The target was the NAD(P)H-binding protein from Lacticaseibacillus, of which this sequence may be a single domain: MANILIIGANGQIARLVRSRLLAETPVHLTLYLRRAKRLQQINPRRECVVEADVLDYQALYEAMAGVDVVYANLNGPFAVLAPTIARAMVAAGVARLVYVTHLAPEEADAMPAALKPRIHCTLIDPSRVQQPTGALPEAPQHFGNLAATRRYVADLVVQTIVNPGPNSYSSLGISKLDPDTTRPGN
The binder was a 67-residue minibinder, and it began as: SRLREAVERAARELRSRGFDLIVVVYTFDPAADDPDTVRVRFTVVAPRPTADGEARVAPPITGTVTV

Structure prediction before any mutation:
Amino acid sequence: MANILIIGANGQIARLVRSRLLAETPVHLTLYLRRAKRLQQINPRRECVVEADVLDYQALYEAMAGVDVVYANLNGPFAVLAPTIARAMVAAGVARLVYVTHLAPEEADAMPAALKPRIHCTLIDPSRVQQPTGALPEAPQHFGNLAATRRYVADLVVQTIVNPGPNSYSSLGISKLDPDTTRPGN
Amino acid sequence: SRLREAVERAARELRSRGFDLIVVVYTFDPAADDPDTVRVRFTVVAPRPTADGEARVAPPITGTVTV
């Protein structure tokens, strides 16, 4: 039985992912967050809860026992949080990371050294190109589009977790397009 | 940077085609035979609007940059 660690388990996207994984797969979930009281309807046969900070290395390492995939959904900078997560993953023998965050422009070009040698990471930035400085959109007129974006991102995360290959987007109608060698088929 | 510029170009293309919500997906894949090399694939997608059963779907724009 696969075991998924969800770091930031009460985020809006993370709650959608949790619900989908429980409904659609037989996985066990470890829910890792700072304020566990915000979680509701915990199924103790499928889920366990760890109340700790993501920078608490020892707690994070212990939570990774038996984990197959780490899913992080965090607001803090990737370059600040990812080294602790990656160090714990390497020590626990976990090689697959799915990460949802707003990625600062400079962070895309400067991958943390701990990820380089051992960790395959899929990073999903739902608003990077709307706010290239990492700032959140201020306008509320996109509220319905934000909900659709959350559902879309949750679907990407679930598909990435259940189909761990680098081409896991194909079930969503996404065509691969390599500017050097590949064109979409019509 | 090459990665940032490529991603921003792809996003502007989708915006010019009428898509205003853009999701960027990066895959950081360490090379098996060179631990100092990471292949970064990016995919820029335009999520569907909230329409029930009807959606504007752009073909995604994908590129690869080695870092």
């Amino acid at each position: 039985m696969a075991n998924i660690l969800i770091i930031g388990a009460n985020g809006q996207i993370a709650r959608l992912v949790r619900s989908r994984l429980l409904a659609e797969t037989p996985v066990h979930l470890t829910l890792y967050l700072r304020r566990a009281k915000r979680l509701q309807q915990i199924n103790p046969r499928r889920e366990c809860v760890v109340e700790a900070d993501v920078l608490d290395y020892q707690a994070l390492y212990e939570a990774m026992a038996g984990v197959d995939v780490v899913y992080a959904n965090l607001n803090g900078p990737f370059a600040v949080l990812a080294p602790t997560i990656a160090r714990a993953m390497v020590a626990a023998g976990v090689a697959r990371l799915v990460y949802v965050t707003h990625l600062a422009p400079e962070e895309a070009d400067a991958m943390p050294a701990a990820l380089k040698p051992r960790i395959h990471c899929t990073l999903i930035d739902p608003s990077r190109v709307q706010q290239p400085t990492g700032a959140l959109p201020e306008a509320p007129q996109h509220f319905g589009n934000l909900a659709a974006t959350r559902r879309y991102v949750a679907d990407l995360v679930v598909q990435t977790i259940v189909n761990p290959g680098p081409n896991s987007y194909s079930s969503l109608g996404i065509s691969k397009l390599d500017p050097d060698t590949t064109r979409p088929g019509n | 940077s090459r990665l940032r510029e490529a991603v921003e170009r792809a996003a502007r293309e989708l915006r010019s085609r009428g898509f205003d919500l853009i999701v960027v997906v990066y895959t950081f894949d360490p090379a098996a035979d060179d631990p100092d090399t990471v292949r970064v694939r990016f995919t820029v997608v335009a999520p569907r609007p909230t329409a029930d059963g009807e959606a504007r779907v752009a073909p995604p724009i994908t590129g690869t940059v080695t870092v």

Every structure and every outcome below came from a computer model; nothing has been tested at the bench.

The starting design laid its first strand along a target strand, with backbone hydrogen bonds from Val24, Tyr26 and Phe28 to the target's Asp125, Leu123 and Cys121. Side chains from that strand reached the target's Leu103, Ala108, Met111, Ile124, Pro126, Val129 and Tyr152. The binder's helix sat over Pro105, Ala108, Val129 and Gln130, and its second strand placed Val45 and Pro47 against Tyr152 and Val38 against Lys116. At the N-terminus, Ser1 hydrogen-bonded to the target's Asp109.

## Step 1: A11L/V23P/R41H

Three mutations came together. Ala11, on the binder's helix, packed on the target's Val129; Val23, on the first strand, packed on Pro126 and Tyr152; Arg41, on the second strand, had no steady contact. The takeaway for A11L/V23P/R41H was that binding was predicted to deteriorate badly, so the starting design remained the running best. Leu11 only grazed Arg128, Pro23 met Val129, Tyr152 and Leu156, and Val45 and Pro47 both lost Tyr152. Proline fits poorly within a strand, which may have contributed, but the three effects cannot be separated.

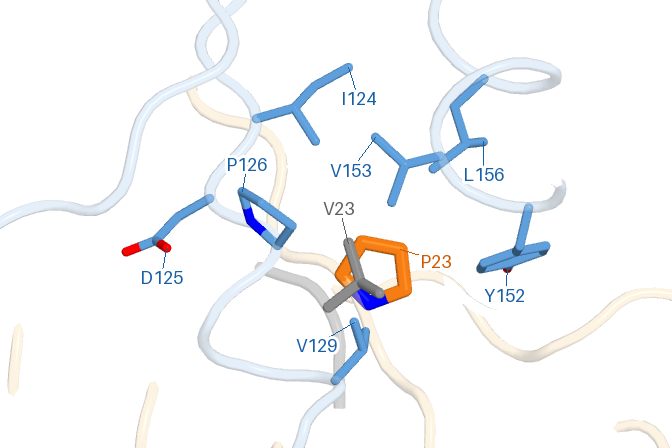
Close-up of V23P, with the old side chain gray, the new one orange and target residues including Pro126, Val129, Tyr152 and Leu156 blue. In every panel, a dashed line is a polar contact in that particular model; some don't hold up in repeat predictions, and the text doesn't count them.

## Step 2: P35L

Pro35 sat in a binder loop and made only slight contact with the target's Lys116. Assuming the binder acquired P35L, the complex was expected to be less stable, and the mutation was dropped. Leu35 had no steady contact at all. Losing so small a touch hardly accounts for the result; a change in the loop's own shape is possible, since proline is the more rigid residue.

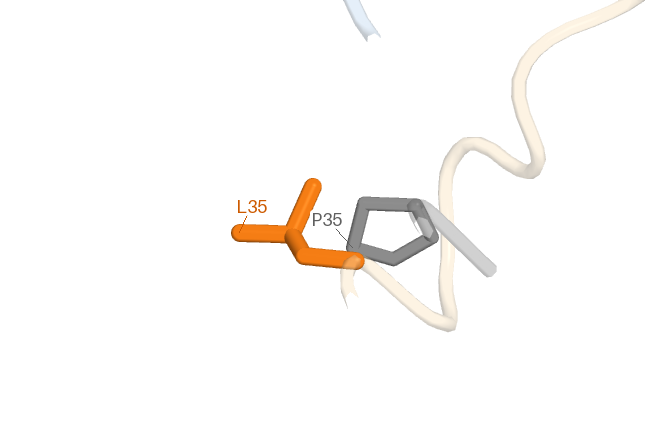
Close-up of P35L, where no target residue is close enough to be drawn.

## Step 3: R15I/Y26H/D29M

On the helix, Arg15 packed on the target's Gln130. On the first strand, Tyr26 packed on Leu103, Ala108 and Leu123 while its backbone paired with Leu123, and Asp29 lay against His120. The R15I/Y26H/D29M change was predicted to hurt binding, and the running best stood. Ile15 moved to Val129, Met29 lost its contact, and His26 kept the backbone pairing but touched only Met111 and Leu123. The pose shifted, adding a salt bridge from Glu54 to Lys176 among other contacts. The smaller, more polar histidine may have filled the greasy patch less well, though the other two mutations could also be to blame.

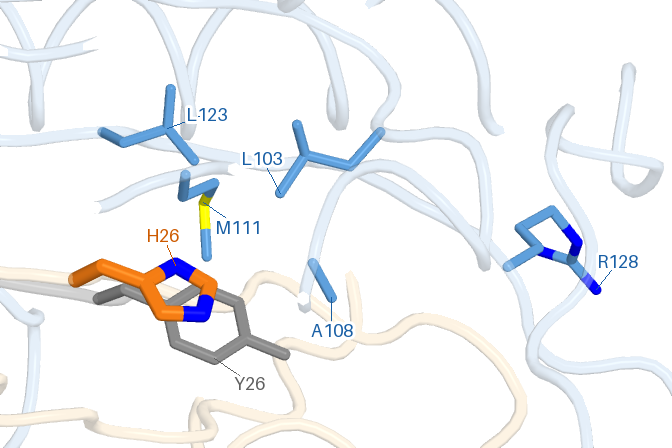
Close-up of Y26H, with the target's Leu103, Ala108, Met111, Leu123 and Arg128.

## Step 4: E8R/A11L/T62H

Glu8 lay near the target's Arg128 with only light contact, Ala11 packed on Val129, and Thr62, on the last strand, had no steady contact. The entry for the E8R/A11L/T62H variant read: impaired binder, by prediction. The starting design was kept. Arg8 and His62 made no steady contact, and Leu11 again did little more than graze Arg128. E8R put a positive charge where a negative one had faced Arg128, a plausible but unisolated cause.

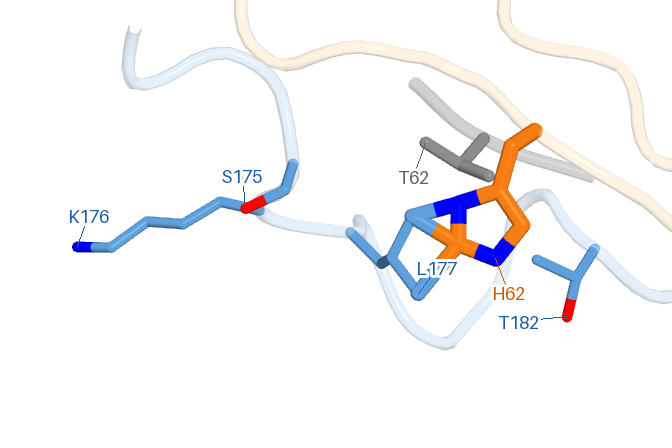
Close-up of T62H, with the target's Ser175, Lys176, Leu177 and Thr182.

## Step 5: S1D/V25W/F28H

Ser1 hydrogen-bonded to and packed on the target's Asp109. Val25 packed on Ile124, and Phe28 packed on Met111 and Cys121 with its backbone paired to Cys121. For binding to the target, S1D/V25W/F28H was predicted to be strongly detrimental, and it was not carried forward. The model could not place the variant reliably, so there were no new contacts to interpret. S1D would set two negative charges close together, which may have been one problem among several.

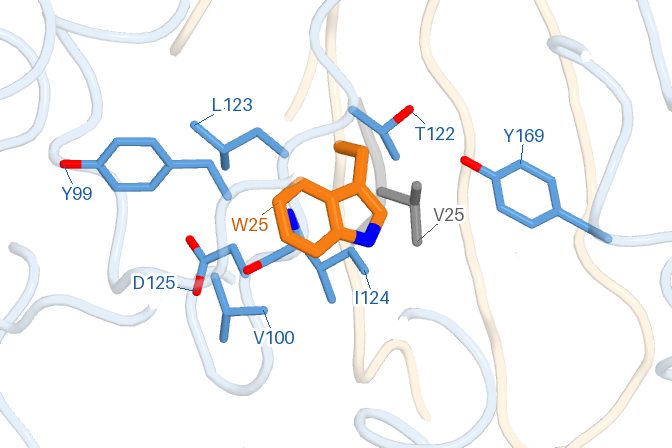
Close-up of V25W, the variant laid onto the earlier design's pose, with target residues including Leu123, Ile124 and Tyr169.

## Step 6: R41K

Arg41, on the second strand, had no steady contact with the target. The takeaway for R41K alone was that binding was predicted to deteriorate, so arginine stayed. The pose shifted, and Lys41 came just close enough to brush Ser170. Both residues are positively charged, and the contacts do not explain the loss.

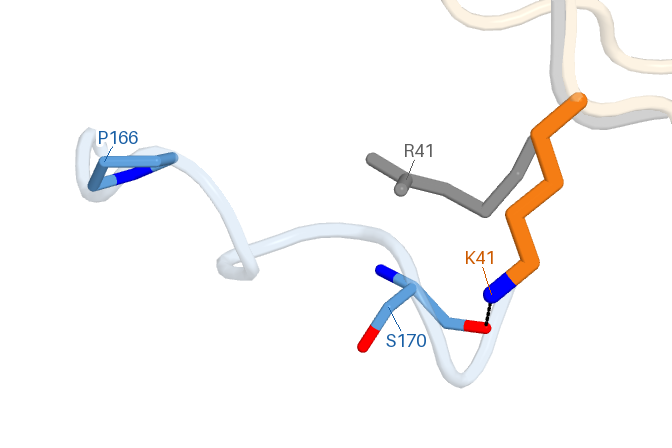
Close-up of R41K, with the target's Pro166 and Ser170.

## Step 7: V25Y/V38L/P47Q

Val25 packed on the target's Ile124, Val38 on Lys116, and Pro47 on Tyr152. Assuming the binder acquired V25Y/V38L/P47Q, the complex was expected to be much less stable, and the running best was unchanged. Again the model gave no dependable placement, leaving the contacts unreadable. Tyrosine is far bulkier than valine and may not have fitted at position 25, but the trio offers no way to isolate that.

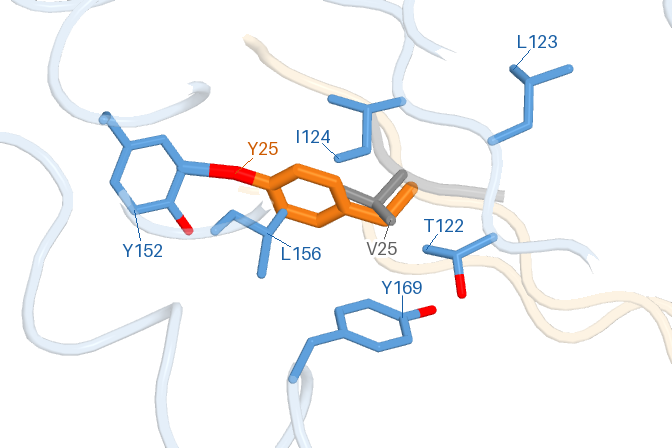
Close-up of V25Y, with target residues including Ile124, Tyr152, Leu156 and Tyr169.

## Step 8: V23R/Y26E/P60I

Val23 packed on the target's Pro126 and Tyr152, Tyr26 on Leu103, Ala108 and Leu123, and Pro60, in a loop, on Ile174. The V23R/Y26E/P60I change was predicted to hurt binding severely, and it was discarded. No trustworthy pose emerged. Two charged side chains had replaced residues that touched mostly nonpolar surface, which is a likely reason, though their shares cannot be divided.

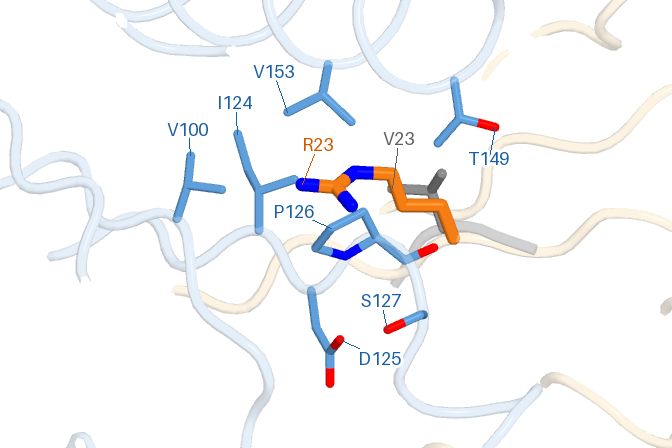
Close-up of V23R, the variant laid onto the earlier design's pose, with target residues including Asp125, Pro126 and Val153.

## Step 9: D29E/R41E/V45F

Asp29 packed on the target's His120, Arg41 had no steady contact, and Val45 packed on Tyr152. The verdict on the D29E/R41E/V45F variant was an impaired binder, as modelled, and the starting design carried on. Glu29 kept only a light touch on His120, Glu41 found nothing, and Phe45 left Tyr152 for Tyr169 and Ile174. The bulk of phenylalanine may have forced that move, but whether it caused the loss is unclear.

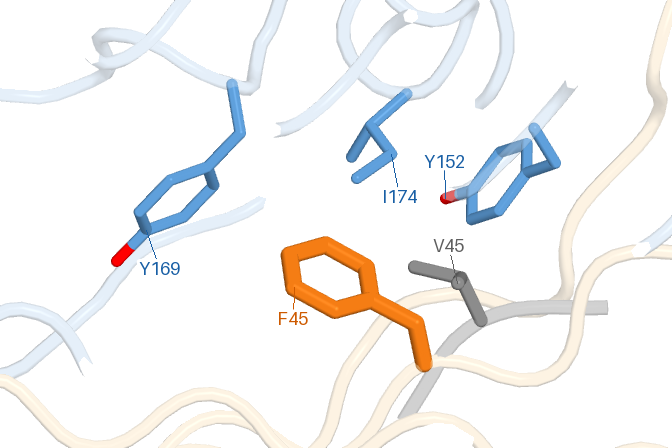
Close-up of V45F, with the target's Tyr152, Tyr169 and Ile174.

## Step 10: R4K

Arg4, on the helix, packed on the target's Pro105. For binding to the target, R4K was predicted to be neutral, and the running best kept its arginine. Lys4 touched Pro105 only lightly and the pose shifted. Both side chains are long and positively charged, which probably explains why the swap mattered so little.

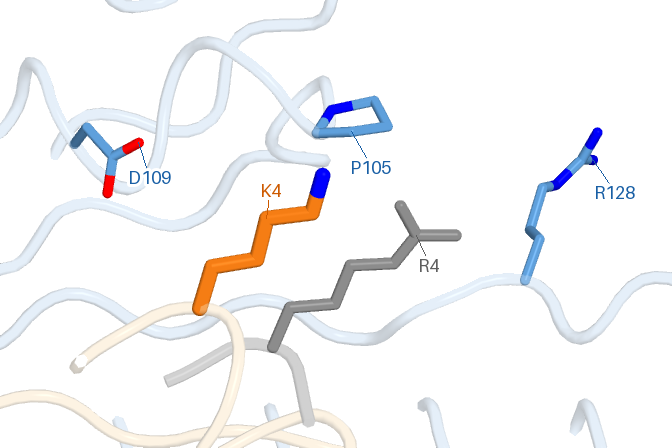
Close-up of R4K, with the target's Pro105, Asp109 and Arg128.

## Step 11: Y26A

This mutation tested Tyr26 by itself. Its side chain packed on the target's Leu103, Ala108 and Leu123, and its backbone paired with Leu123. The takeaway for Y26A was that binding was predicted to deteriorate sharply, so tyrosine stayed. Ala26 kept the backbone pairing but lost all the side-chain packing. New contacts from Asp29 to His120 and Val57 to Asp178 did not compensate, and Val45 came away from Tyr152. The likely reason is the loss of a large aromatic side chain from a nonpolar patch.

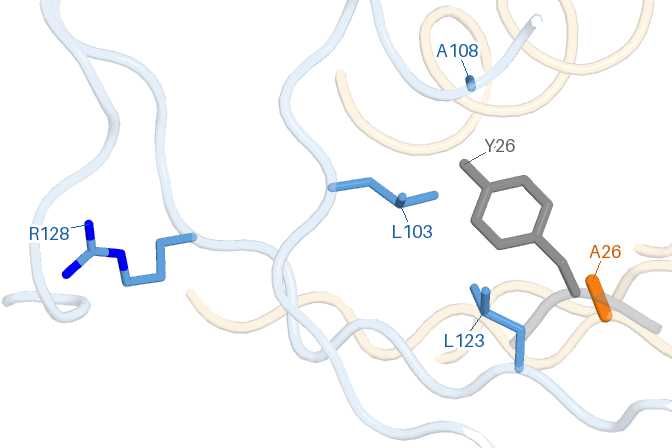
Close-up of Y26A, with the target's Leu103, Ala108, Leu123 and Arg128.

## Step 12: E8Y/R15K/V24L

Glu8 lightly touched the target's Arg128, Arg15 packed on Gln130, and Val24 packed on Val129 with its backbone paired to Asp125. Assuming the binder acquired E8Y/R15K/V24L, the complex was expected to be less stable, and the mutations were set aside. Tyr8 made no steady contact, Lys15 moved to Val129, and Leu24 kept the pairing but not the packing. Hydrogen bonds gained by Ile22, Thr27 and Asp29 did not rescue it. Removing the negative charge facing Arg128 may have contributed.

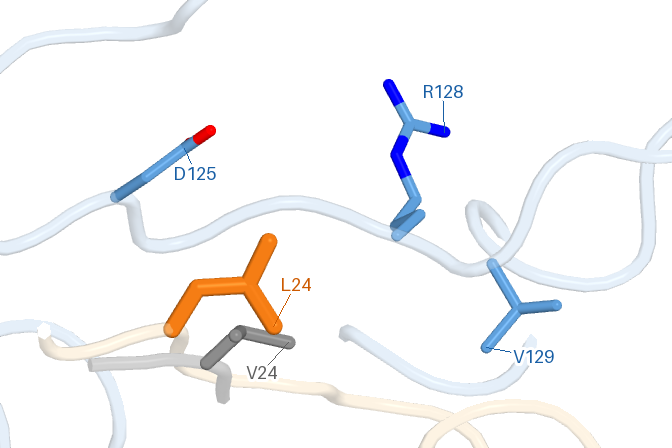
Close-up of V24L, with the target's Asp125, Arg128 and Val129.

## Step 13: D29H

Asp29, near the end of the first strand, packed on the target's His120. The D29H change was predicted to help binding, and this variant became the running best. His29 itself had no steady contact. Instead the pose shifted: Leu21 packed on Leu146, Pro47 reached Thr149, and the backbone of Gly53 hydrogen-bonded to Arg151. The gain therefore seems to have come from the new pose, though the contacts do not show why histidine favored it.

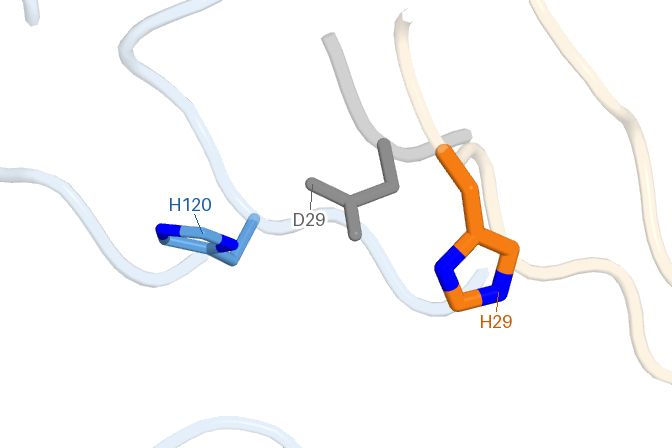
Close-up of D29H, with the target's His120.

## Step 14: Y26H

In the new running best, Tyr26 packed on the target's Leu103, Met111 and Leu123, with its backbone still paired to Leu123. The entry for the Y26H variant, now tested alone, read: severely impaired binder, by prediction. Tyr26 was retained. His26 kept Met111, Leu123 and the backbone pairing but lost Leu103, while Leu21, Thr27 and Val57 each lost a contact elsewhere. Histidine is also aromatic, so its smaller size and greater polarity are the likelier fault.

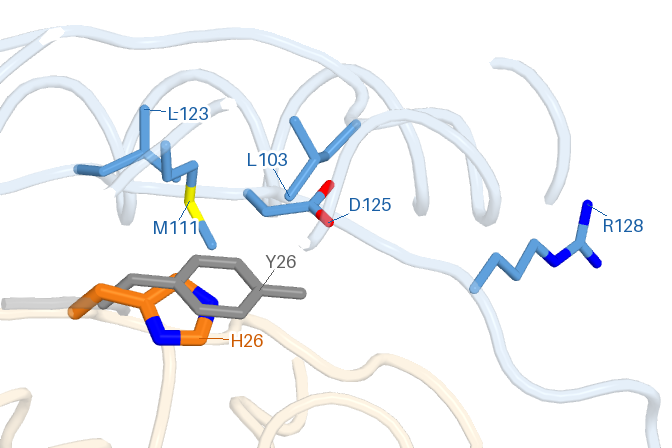
Close-up of Y26H, with the target's Leu103, Met111, Leu123, Asp125 and Arg128.

## Step 15: L21N/T37K/E54R

Leu21, at the start of the first strand, packed on the target's His142, Asn145 and Leu146. Thr37, in a loop, touched nothing steadily, and Glu54, on the third strand, only skimmed Arg151. For binding to the target, L21N/T37K/E54R was predicted to be beneficial, and all three mutations were carried forward. Asn21 packed on Val129 and Asn145, and its side chain hydrogen-bonded to the backbone of Asn145. Lys37 and Arg54 had no steady contact. The helix gained Pro105 through Leu3 and Val7, plus a salt bridge from Arg4 to Glu106, while Tyr26 and Phe28 gave up some packing. A polar side chain suits Asn145's backbone, but the credit remains shared.

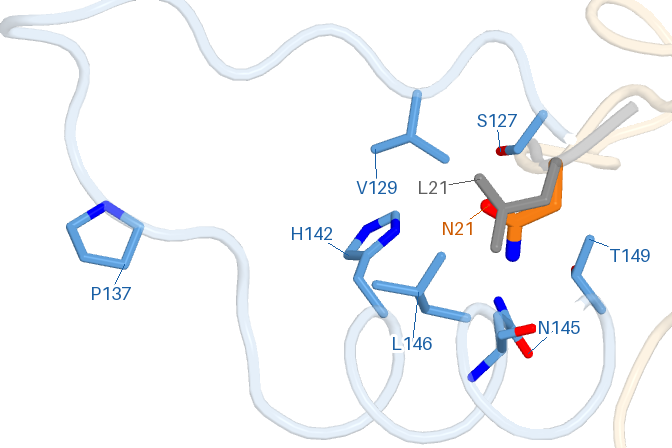
Close-up of L21N, with target residues including Val129, His142, Asn145 and Leu146.

## Step 16: T27D

Thr27, on the first strand, packed on the target's Thr122 and Tyr169 and hydrogen-bonded to Tyr169. The takeaway for T27D was that binding was predicted to deteriorate, leaving the running best in place. Asp27 hydrogen-bonded to Thr122 but gave up Tyr169. Ser1, Asp20 and Val24 gained contacts, whereas the helix lost Pro105 and its salt bridge to Glu106. A negative charge was probably less at home in this packed spot than threonine's small, neutral side chain.

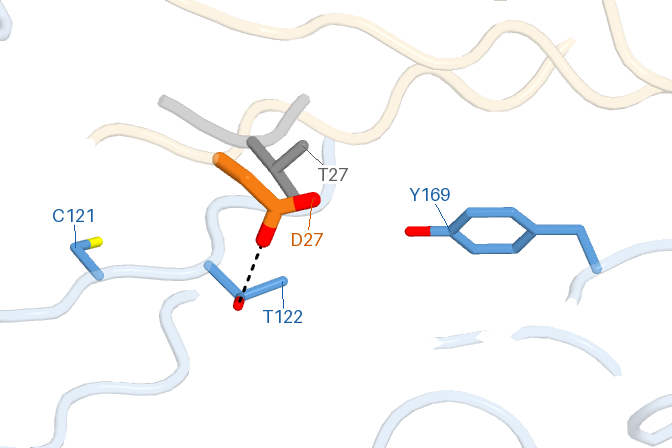
Close-up of T27D, with the target's Cys121, Thr122 and Tyr169.

## Step 17: N21E/V24P/P49A

Asn21 packed on the target's Val129 and Asn145 and hydrogen-bonded to Asn145's backbone. Val24 paired with Asp125 through its backbone, and Pro49 packed on Asn145 and Ala148. Assuming the binder acquired N21E/V24P/P49A, the complex was expected to be much less stable, and none was kept. Glu21 held only Asn145, Ala49 merely skimmed its neighbors, and the helix again lost Pro105 and Glu106. Pro24 still paired with Asp125 in the model, so a broken backbone bond there is not the explanation. The smaller Ala49 offered less surface, one possible factor among three.

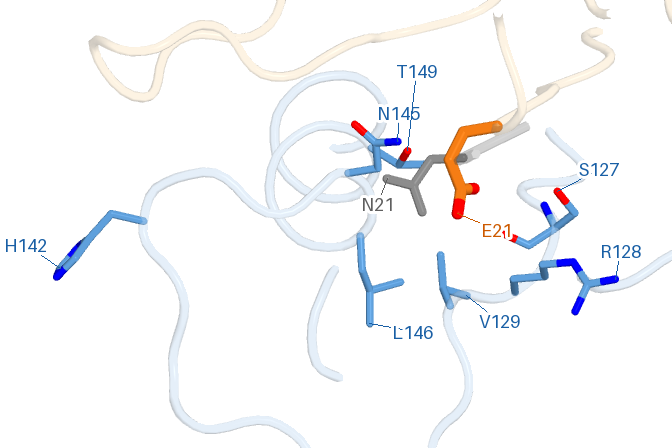
Close-up of N21E, with target residues including Arg128, Val129, His142 and Asn145.

## Step 18: P47F

Pro47, on the second strand, packed on the target's Thr149 and Tyr152. The P47F change was predicted to help binding, and it was carried forward. Phe47 packed on the same two residues. Around it, Asn21's side chain hydrogen-bonded to the backbone of Gln130, Val24 packed on Arg128, and Thr43 met Tyr169, while Arg15, Asn21 and Val23 each lost a contact. Phenylalanine's larger aromatic surface probably suited Tyr152 better.

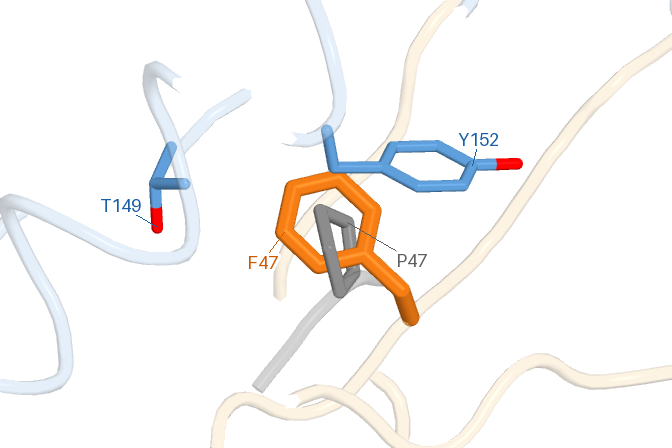
Close-up of P47F, with the target's Thr149 and Tyr152.

## What this target wants from a binder

The last running best was the overall best, predicted to be far better than the start. It carried L21N, D29H, T37K, P47F and E54R: SRLREAVERAARELRSRGFDNIVVVYTFHPAADDPDKVRVRFTVVAFRPTADGRARVAPPITGTVTV

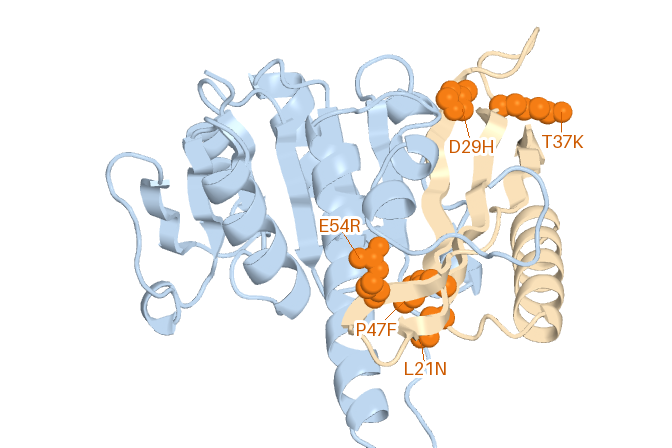
The whole final complex, with the target pale blue, the binder pale orange and the side chains that differ from the start shown as orange spheres.

The predictions favor a binder strand paired with the target's edge around Leu123 to Arg128, with a large aromatic at its center. Position 26 gave the clearest lesson: alanine and histidine each failed alone although the backbone pairing survived, so tyrosine's side chain is what Leu103 and Leu123 appear to need. Next to it, position 27 favored a small, neutral threonine over aspartate.

Positions 23, 24 and 25 are best left as valine. Proline, arginine, leucine and bulky aromatics there all appeared in losing variants, though always in company. Position 21 seems to suit asparagine, which can reach target backbone, but its gain was shared and glutamate's loss was too.

On the second strand, position 47 favored phenylalanine against Thr149 and Tyr152, a result seen in isolation. Valine at 45 should probably stay, as should arginine at 41, even though the contacts never showed why.

On the helix, position 4 tolerated either arginine or lysine near Pro105. Glutamate at 8 is worth keeping, since it ended in a salt bridge with Arg128, whereas Arg15 ended with its like charge close to that same residue, an unresolved weakness. Histidine at 29 helped through a shifted pose rather than a contact of its own, so it may not transfer to other designs.

Above all, the predictions advise against shrinking the central aromatic, placing charge among the strand's packed side chains, or judging a mutation only by what its own side chain touches.